Mutating an antibody Fv against a DUF3081 family protein

The target is a DUF3081 family protein, possibly a single domain of it: MDNKLTIKEFLRVFDCVRSSGKLLDNRYVLDEISAWHDYDGYTCWLGYKDVTVTLMFHGSLKIEFDKSSNYSDFTNQCLAMITANHSVKES

The starting Fv, numbered sequentially along each chain: VH: QVQLKESGPGLVQPSQTLSLTCTVSGFSLTRNTVNWVRQATGRGLEWMGGVFLSGNTAYNSALKSRLTITRDTSKSQVFLKMHSLQSEDTATYYCARVKKTEAPRRVILEAWGQGTTVTVSS VL: DIQMTQSPASLSASLGETVTIECRASEDILDGLAWYQQKPGKSPQLLIYNADTLETGVPSRFSGSGSGTQYSLKINSLQSEDVASYFCQHILLLPATFGGGTKLELK

Co-folded model of the target and the binder:
């Protein structure tokens, strides 16, 4: 599969959603993608419909979904978000 | 005033276990993470690891088989234990507080102790 | 693990000069880079994080730049108190690692 999300792509999307998204129920939301993390920021999640992608503390991705079409939409939206939004340095 | 102070033995024998304590003041270990770094004479800085707020640990890959880092938040102390010491473990050992930023997963060492020197000799 | 290559290993410069220290990562670190200063006999001190953000209290003659795999620390108008060793650190993923350091001396 040529459209799977890498850890670095995950982090770029996470930073986009956190920096440009709206805070709703302790999650940042941008373009239907939500981003949240544990209280020290080392376990992170991206959510989209039934899709949940977890970046685990030790640096691997756990991908969960019911409908594969939702996962395909998710990955396409993530890559579009990275392409449209240049990396923004964090402070 | 934020302070970190390392303490432990100055001299240890090969094959023994190193036990170091980092005592902190001016901040709480319930909301702040402390990591350990060492520096051998004539060498650079080597990140050793830490226990993070979630309770997860991360260690330098070369050290993880013999390294354990723990904390006691009520005593404001972080501990380092490293077994099977050898002469190449002779170094100054630092503890340092990790800075919180908006970016996830960043280990930025903003405040350092003065260090404690450990010599491993035969 | 991500390897950090720092250059030069040592460097001599005169007061008032501008110096540049380079740091290269073995892979993209998404601006996840910190710089530390260690004066002789002292503990390291944070100078710069996230590639270009100065820590509070750091003089503005220090600056960081770079992206991807290539990063630089610049010291404008070198002062005598800038005699130190300088270390870069990637901070993106665990385990974090440091560059080999650059020892800066006055001519």
């Amino acid at each position: 599969m040529d459209n799977k999300l890498t850890i670095k792509e995950f982090l770029r999307v996470f930073d986009c959603v956190r920096s440009s998204g709206k805070l709703l129920d302790n999650r940042y939301v941008l373009d239907e993608i939500s981003a949240w993390h544990d209280y020290d920021g080392y376990t992170c999640w991206l959510g989209y419909k039934d899709v949940t992608v977890t970046l685990m503390f030790h640096g691997s991705l756990k991908i969960e979904f019911d409908k594969s079409s939702n996962y395909s939409d998710f990955t396409n939206q993530c890559l579009a978000m990275i392409t449209a939004n240049h990396s923004v340095k964090e402070s | 005033q934020v302070q970190l102070k390392e303490s432990g033995p100055g001299l240890v024998q090969p094959s023994q276990t190193l036990s170091l304590t980092c005592t902190v003041s001016g901040f709480s270990l319930t909301r702040n993470t402390v990591n350990w770094v060492r520096q051998a004479t004539g060498r650079g800085l080597e990140w050793m690891g830490g226990v993070f707020l979630s309770g997860n640990t991360a260690y330098n890959s070369a050290l993880k088989s013999r390294l354990t880092i723990t904390r006691d938040t009520s005593k404001s102390q972080v501990f380092l234990k490293m077994h099977s010491l050898q002469s190449e473990d002779t170094a100054t050992y630092y503890c340092a507080r990790v800075k919180k930023t908006e970016a996830p997963r960043r280990v930025i060492l903003e405040a350092w102790g003065q260090g404690t020197t450990v010599t491993v000799s035969s | 693990d991500i390897q950090m290559t720092q250059s030069p290993a040592s460097l001599s410069a005169s007061l008032g000069e501008t110096v540049t220290i380079e740091c290269r990562a073995s892979e993209d670190i998404l601006d996840g880079l910190a710089w530390y200063q260690q004066k002789p006999g002292k503990s390291p001190q944070l100078l710069i994080y996230n590639a270009d953000t100065l820590e509070t209290g750091v003089p503005s003659r220090f600056s960081g730049s770079g992206s991807g795999t290539q990063y630089s620390l610049k010291i404008n108008s070198l002062q005598s108190e800038d005699v130190a060793s300088y270390f870069c650190q990637h901070i993106l993923l665990l385990p974090a690692t440091f560059g080999g350091g650059t020892k800066l001396e006055l001519k």

All structures and binding changes here are computed predictions, not measurements.

The first variant is heavy-chain V107L, in CDR-H3, where valine rests against target Tyr42. Relative to the starting design, it is predicted to strengthen the interaction, and it becomes the working design. Leucine itself only grazes Tyr42, so any benefit is probably indirect. Heavy-chain Arg106 trades a backbone hydrogen bond to Tyr42 for a salt bridge with target Asp15, and heavy-chain Ala103 meets target Arg18.

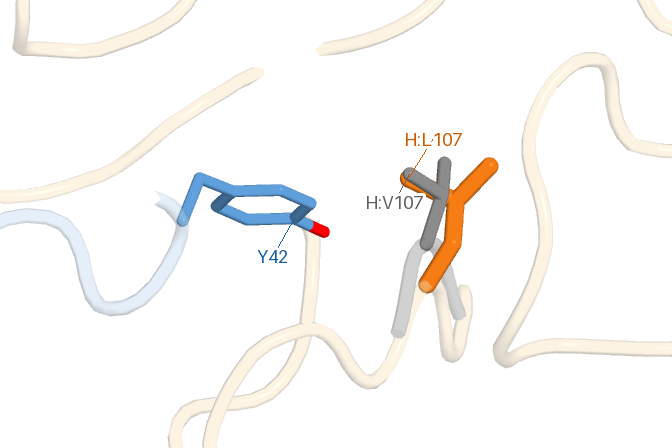
Heavy-chain V107L beside target Tyr42, with the old side chain gray, the new one orange and target residues blue. These views use one predicted model apiece and draw its polar contacts as dashes; the text goes by what most predictions agree on, which may be fewer bonds.

Heavy-chain E102P/R105I changes two CDR-H3 residues. Glu102 forms a salt bridge with target Arg18. Arg105 lies against target Tyr42, Cys44 and Leu55 and hydrogen-bonds to the backbone of Gly41, Tyr42 and Phe57. The predicted verdict is a severely impaired binder. Proline cannot form the salt bridge, and isoleucine keeps contact only with Gly41, apparently lacking arginine's reach and polar tip. Either loss could be responsible.

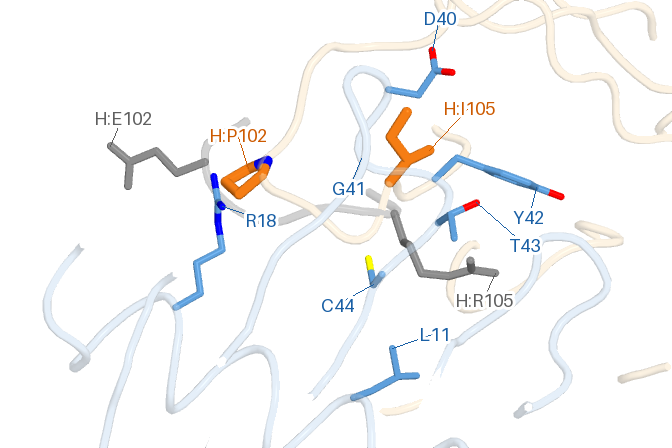
Heavy-chain E102P/R105I with target Arg18, Gly41, Tyr42 and Cys44.

Heavy-chain L53P alters a CDR-H2 leucine that contacts target Tyr39 and Asp40 and makes a backbone hydrogen bond to Asp40. Carrying it, the binder is expected to attach about as firmly, and the working design stands. Proline, which has no backbone NH, keeps the packing but loses the bond. A new hydrogen bond from heavy-chain Asn56 to Asp40 may compensate.

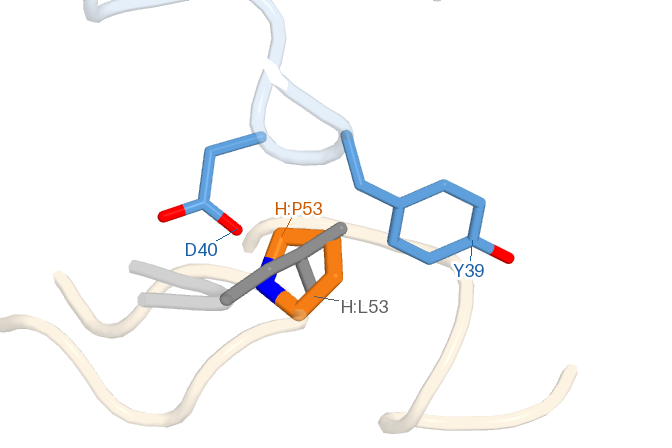
Heavy-chain L53P with target Tyr39 and Asp40.

Heavy-chain P104Y replaces a CDR-H3 proline nestled among target Phe14, His37, Gly41 and Cys44. Applied to the working design, it disfavors predicted binding. Tyrosine reaches target Leu11 and hydrogen-bonds to Asp15, but leaves Gly41, and the salt bridge from heavy-chain Arg106 to Asp15 disappears. A compact ring that stiffens the loop may suit this site better than a large one with longer reach.

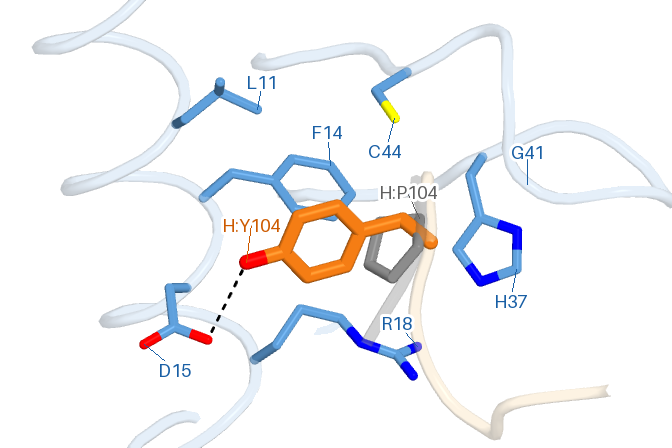
Heavy-chain P104Y with target Leu11, Phe14, Asp15, His37, Gly41 and Cys44.

Heavy-chain R105V/L107Y replaces the arginine that spans target Tyr42, Cys44 and Leu55, along with the leucine that grazes Tyr42. The modelled interaction is weaker than the working design's. Valine stays near Gly41 and Tyr42 but loses the side-chain hydrogen bonds, while the new tyrosine makes little contact. CDR-H2 also loses its backbone bonds to target Asp40. Removing arginine is a plausible cause, though this pair cannot establish it.

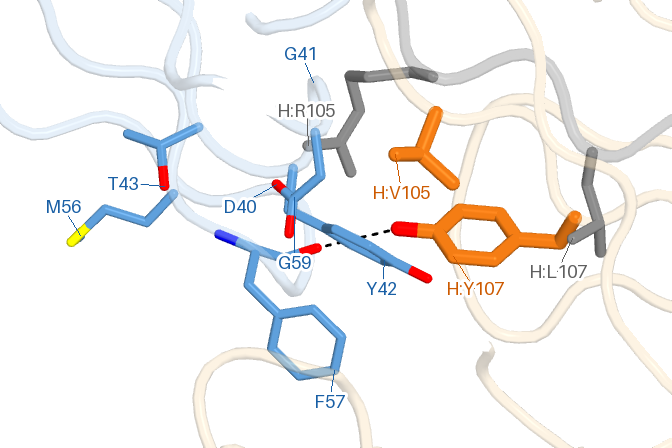
Heavy-chain R105V/L107Y with target Asp40, Gly41, Tyr42 and Phe57.

The next variant pairs heavy-chain F52Y with light-chain L30Q. Phe52, in CDR-H2, sits against target Tyr42 and Phe57, and Leu30, in CDR-L1, lies along the target helix at Lys8, Leu11 and Arg12. The result is predicted to be a much poorer binder. Tyrosine keeps both aromatic neighbors, while glutamine hydrogen-bonds to the Lys8 backbone but loses Leu11. Both mutations add polarity, which may be costly where nonpolar surfaces meet.

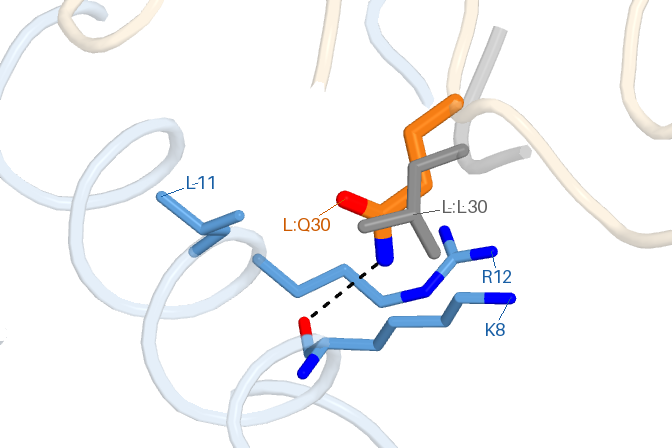
Light-chain L30Q with target Lys8, Leu11 and Arg12.

Light-chain L93K changes a CDR-L3 leucine that only brushes target Lys8 and Leu11. With it, the binder is expected to hold less firmly. Lysine finds no stable partner, and heavy-chain Pro104 loses touch with target His37 and Gly41. The added positive charge may be unwelcome near target Lys8, or leucine may help support the neighboring loops.

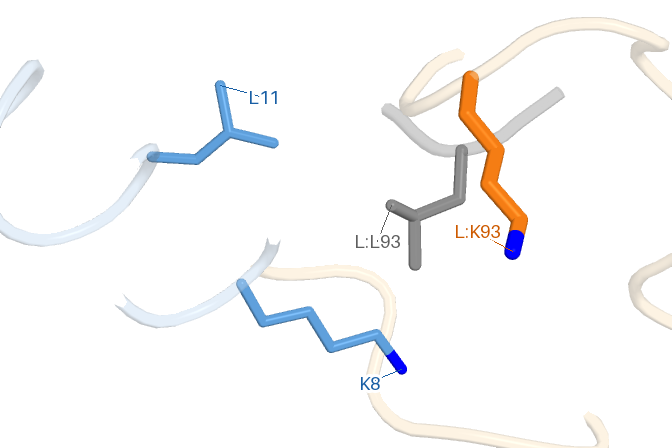
Light-chain L93K with target Lys8 and Leu11.

Heavy-chain A103E replaces the CDR-H3 alanine that touches target Arg18. The mutation is computed to be roughly binding-neutral and is not kept. Glutamate preserves the contact and adds a salt bridge to Arg18. Such a pairing can yield little, perhaps because both charges give up favorable interactions with water to form it.

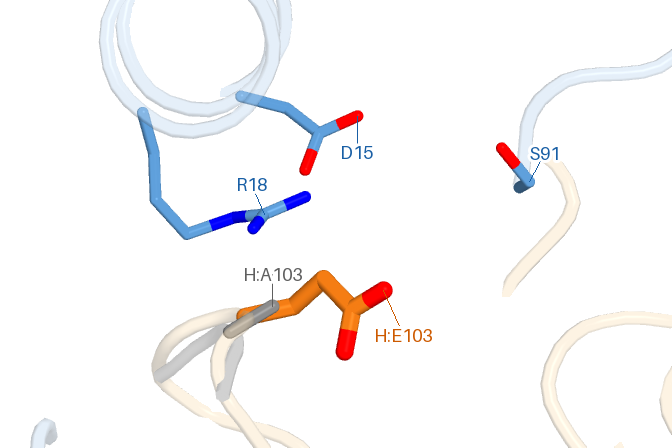
Heavy-chain A103E with target Asp15, Arg18 and Ser91.

Heavy-chain F52S/light-chain L30S replaces the phenylalanine against target Tyr42 and Phe57 and the leucine against target Lys8, Leu11 and Arg12. The predicted interaction is far weaker than the working design's. No reliable bound arrangement emerges, so the new contacts cannot be described. Small, polar serines would presumably leave both patches poorly covered.

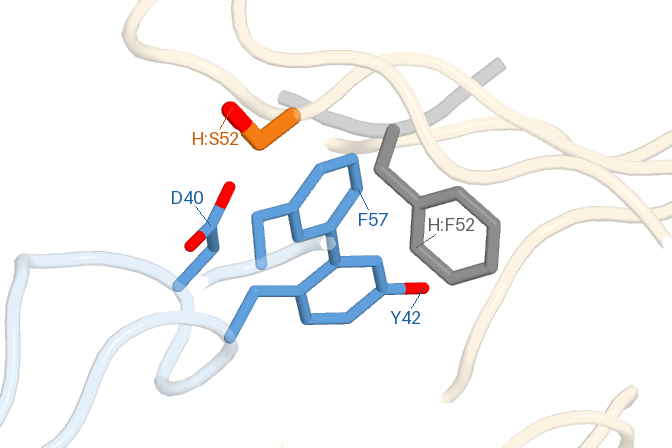
Heavy-chain F52S with target Asp40, Tyr42 and Phe57.

Heavy-chain T57V/L107T involves two peripheral residues: Thr57, in CDR-H2, skims target Phe57 and His58, and Leu107 skims target Tyr42. The prediction is a roughly equivalent binder, so the working design stays. Valine remains peripheral, and the new threonine hydrogen-bonds to Tyr42, while heavy-chain Arg105 loses contact with target Cys44. These small changes may simply balance.

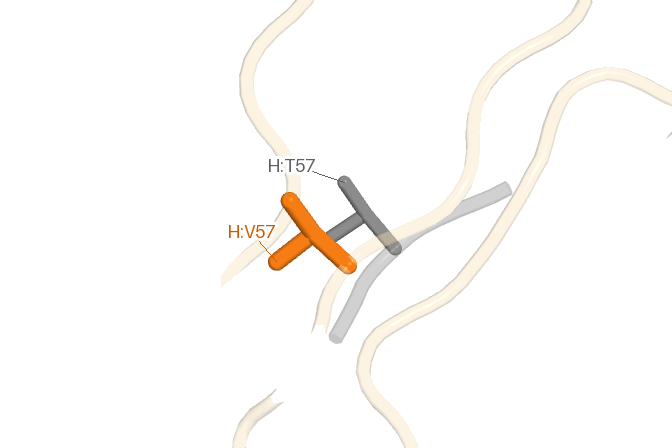
Heavy-chain T57V, with no target residue close enough to be drawn.

Heavy-chain N56K/R105P changes a CDR-H2 asparagine that touches target Phe57, and the arginine bonded to the target backbone at Gly41, Tyr42 and Phe57. Carrying both, the binder is predicted to attach less firmly. Lysine gains a salt bridge with target Asp38 and a hydrogen bond to Thr43. Proline touches Gly41 and Tyr42 but makes none of arginine's hydrogen bonds, a loss that may outweigh those gains.

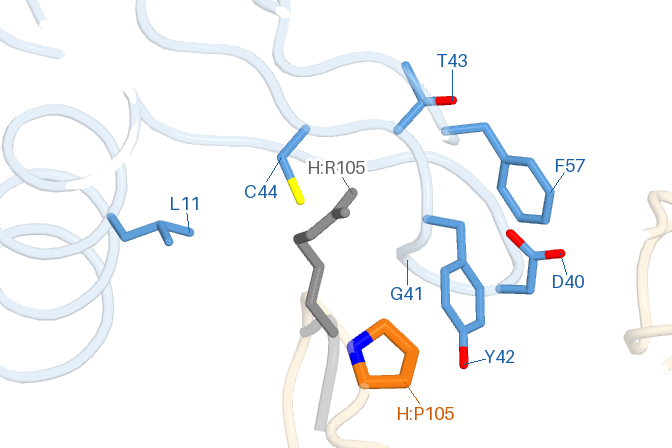
Heavy-chain R105P with target Gly41, Tyr42, Cys44 and Phe57.

Light-chain L92M/L94F changes two CDR-L3 leucines, Leu92 against target Leu11 and Leu94 against target Phe57. The pair favors predicted binding and joins heavy-chain V107L in the working design. Methionine keeps the Leu11 contact, and phenylalanine engages both Tyr42 and Phe57. A broad ring plausibly fits that aromatic patch better, although neither mutation is tested alone.

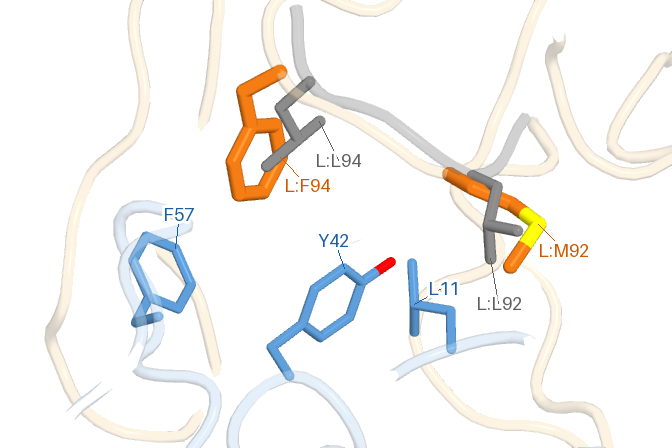
Light-chain L92M/L94F with target Leu11, Tyr42 and Phe57.

Heavy-chain P104V/light-chain L30Y replaces the proline among target Phe14, His37, Gly41 and Cys44 and the leucine along target Lys8, Leu11 and Arg12. Relative to the new working design, the computed interaction is weaker. Valine keeps proline's contacts, but tyrosine loses Lys8, and light-chain Asp28 loses its salt bridge to Arg12. Lost CDR-H3 rigidity or an awkward fit in CDR-L1 could explain the result.

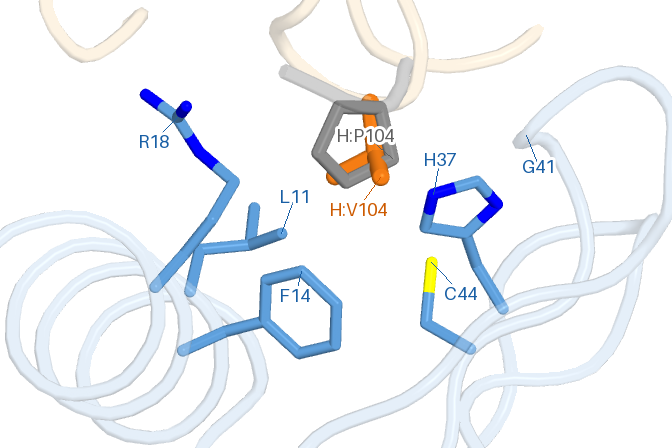
Heavy-chain P104V with target Phe14, His37, Gly41 and Cys44.

Light-chain M92F replaces the methionine resting on target Leu11. The predicted verdict is an impaired binder. Phenylalanine still touches Leu11, and heavy-chain Ser54 even adds a hydrogen bond to target Asp40, so the contacts do not explain the decline. A rigid ring may adapt to this spot less well than a flexible chain.

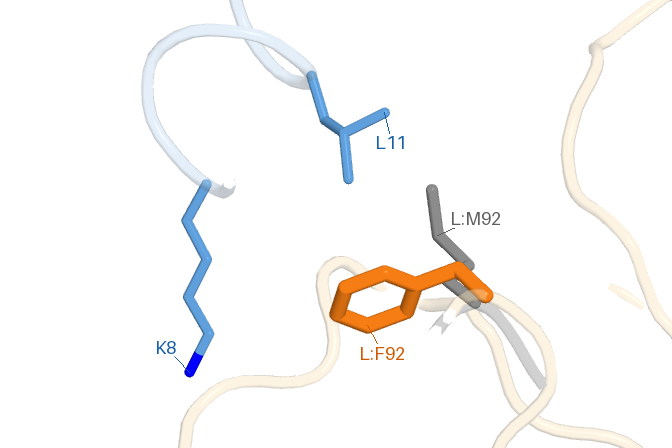
Light-chain M92F with target Lys8 and Leu11.

Heavy-chain N56L/R106D changes the asparagine beside target Phe57 and a CDR-H3 arginine whose backbone now hydrogen-bonds to target Tyr42. The binder is expected to attach less firmly. Both contacts survive, but heavy-chain Pro104 loses target His37 and Gly41, and heavy-chain Ser54 loses its bond to target Asp40. The charge reversal near target Asp15 may be unfavorable, though leucine could also contribute.

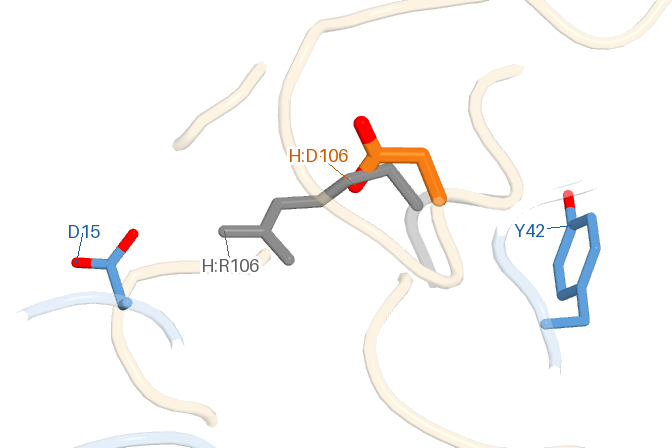
Heavy-chain R106D with target Asp15 and Tyr42.

Heavy-chain P104R returns to the proline surrounded by target Phe14, His37, Gly41 and Cys44. In the working design, it disfavors modelled binding. Arginine forms a salt bridge with target Asp15 but leaves His37 and Gly41, and neighboring heavy-chain Arg105 loses target Cys44 and Leu55. As with tyrosine here, reaching Asp15 seems a poor trade for proline's fit and control of loop shape.

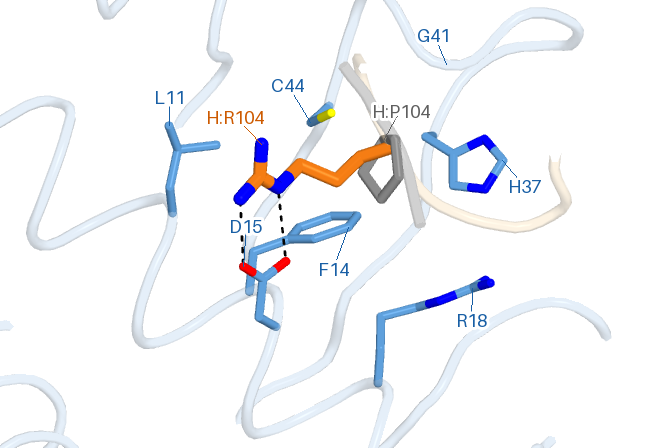
Heavy-chain P104R with target Phe14, Asp15, His37, Gly41 and Cys44.

Heavy-chain F52Y/N56G changes two CDR-H2 residues, both touching target Phe57, with Phe52 also against target Tyr42. The predicted interaction is much weaker than the working design's. Tyrosine keeps its neighbors, glycine retains little contact, and heavy-chain Ser54 loses its bond to target Asp40. Both variants containing F52Y fare very poorly, which casts suspicion on the added hydroxyl, but glycine may also loosen the loop.

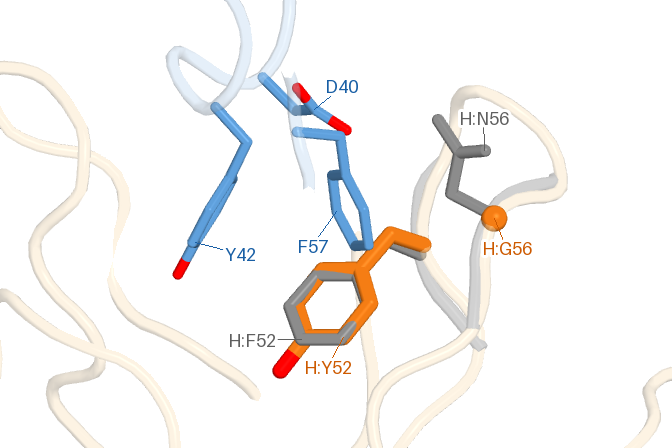
Heavy-chain F52Y/N56G with target Asp40, Tyr42 and Phe57.

The best design overall carries heavy-chain V107L and light-chain L92M/L94F. It is predicted to bind better than the starting design, and its interface is modelled with confidence.

Its sequence is: VH: QVQLKESGPGLVQPSQTLSLTCTVSGFSLTRNTVNWVRQATGRGLEWMGGVFLSGNTAYNSALKSRLTITRDTSKSQVFLKMHSLQSEDTATYYCARVKKTEAPRRLILEAWGQGTTVTVSS VL: DIQMTQSPASLSASLGETVTIECRASEDILDGLAWYQQKPGKSPQLLIYNADTLETGVPSRFSGSGSGTQYSLKINSLQSEDVASYFCQHIMLFPATFGGGTKLELK

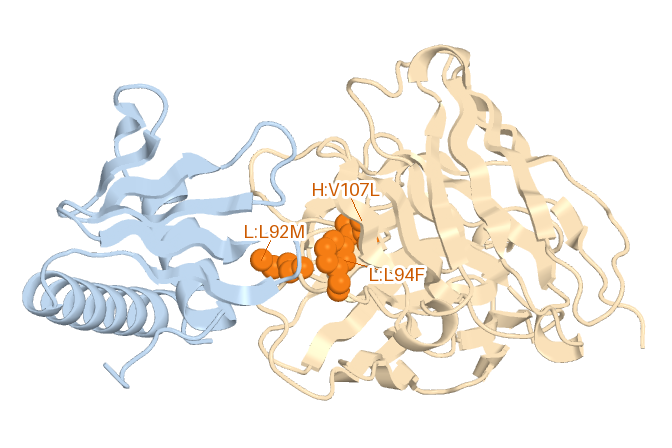
The final complex, with the target pale blue, the binder pale orange and the side chains that differ from the start as orange spheres.

The predictions favor aromatic cover for target Tyr42 and Phe57, supplied by phenylalanines at heavy-chain 52 and light-chain 94. In CDR-H3 they favor a compact proline at 104, against target Phe14, His37, Gly41 and Cys44, and arginine at 105, long enough to lie along Tyr42, Cys44 and Leu55 while hydrogen-bonding to the target backbone. Every variant replacing heavy-chain Phe52 or Arg105 is predicted to bind worse, though each carries a second mutation.

Along the target helix at Lys8, Leu11 and Arg12, the predictions favor nonaromatic hydrophobic residues: light-chain Leu30, likewise tested only in pairs, and Met92. Light-chain Glu27 and Asp28 supply negative partners for Lys8 and Arg12. Heavy-chain Leu53 and Ser54 hold the target loop at Tyr39 and Asp40, where proline at 53 is tolerated, and leucine is favored over valine at heavy-chain 107 despite little direct contact.

The predictions argue against large side chains at heavy-chain 104, phenylalanine at light-chain 92, lysine at light-chain 93 and, less certainly, polar replacements at heavy-chain 52 or light-chain 30. Salt bridges newly introduced by a mutated side chain bring no predicted gain in these variants, so close packing and existing backbone hydrogen bonds appear to be the features to protect.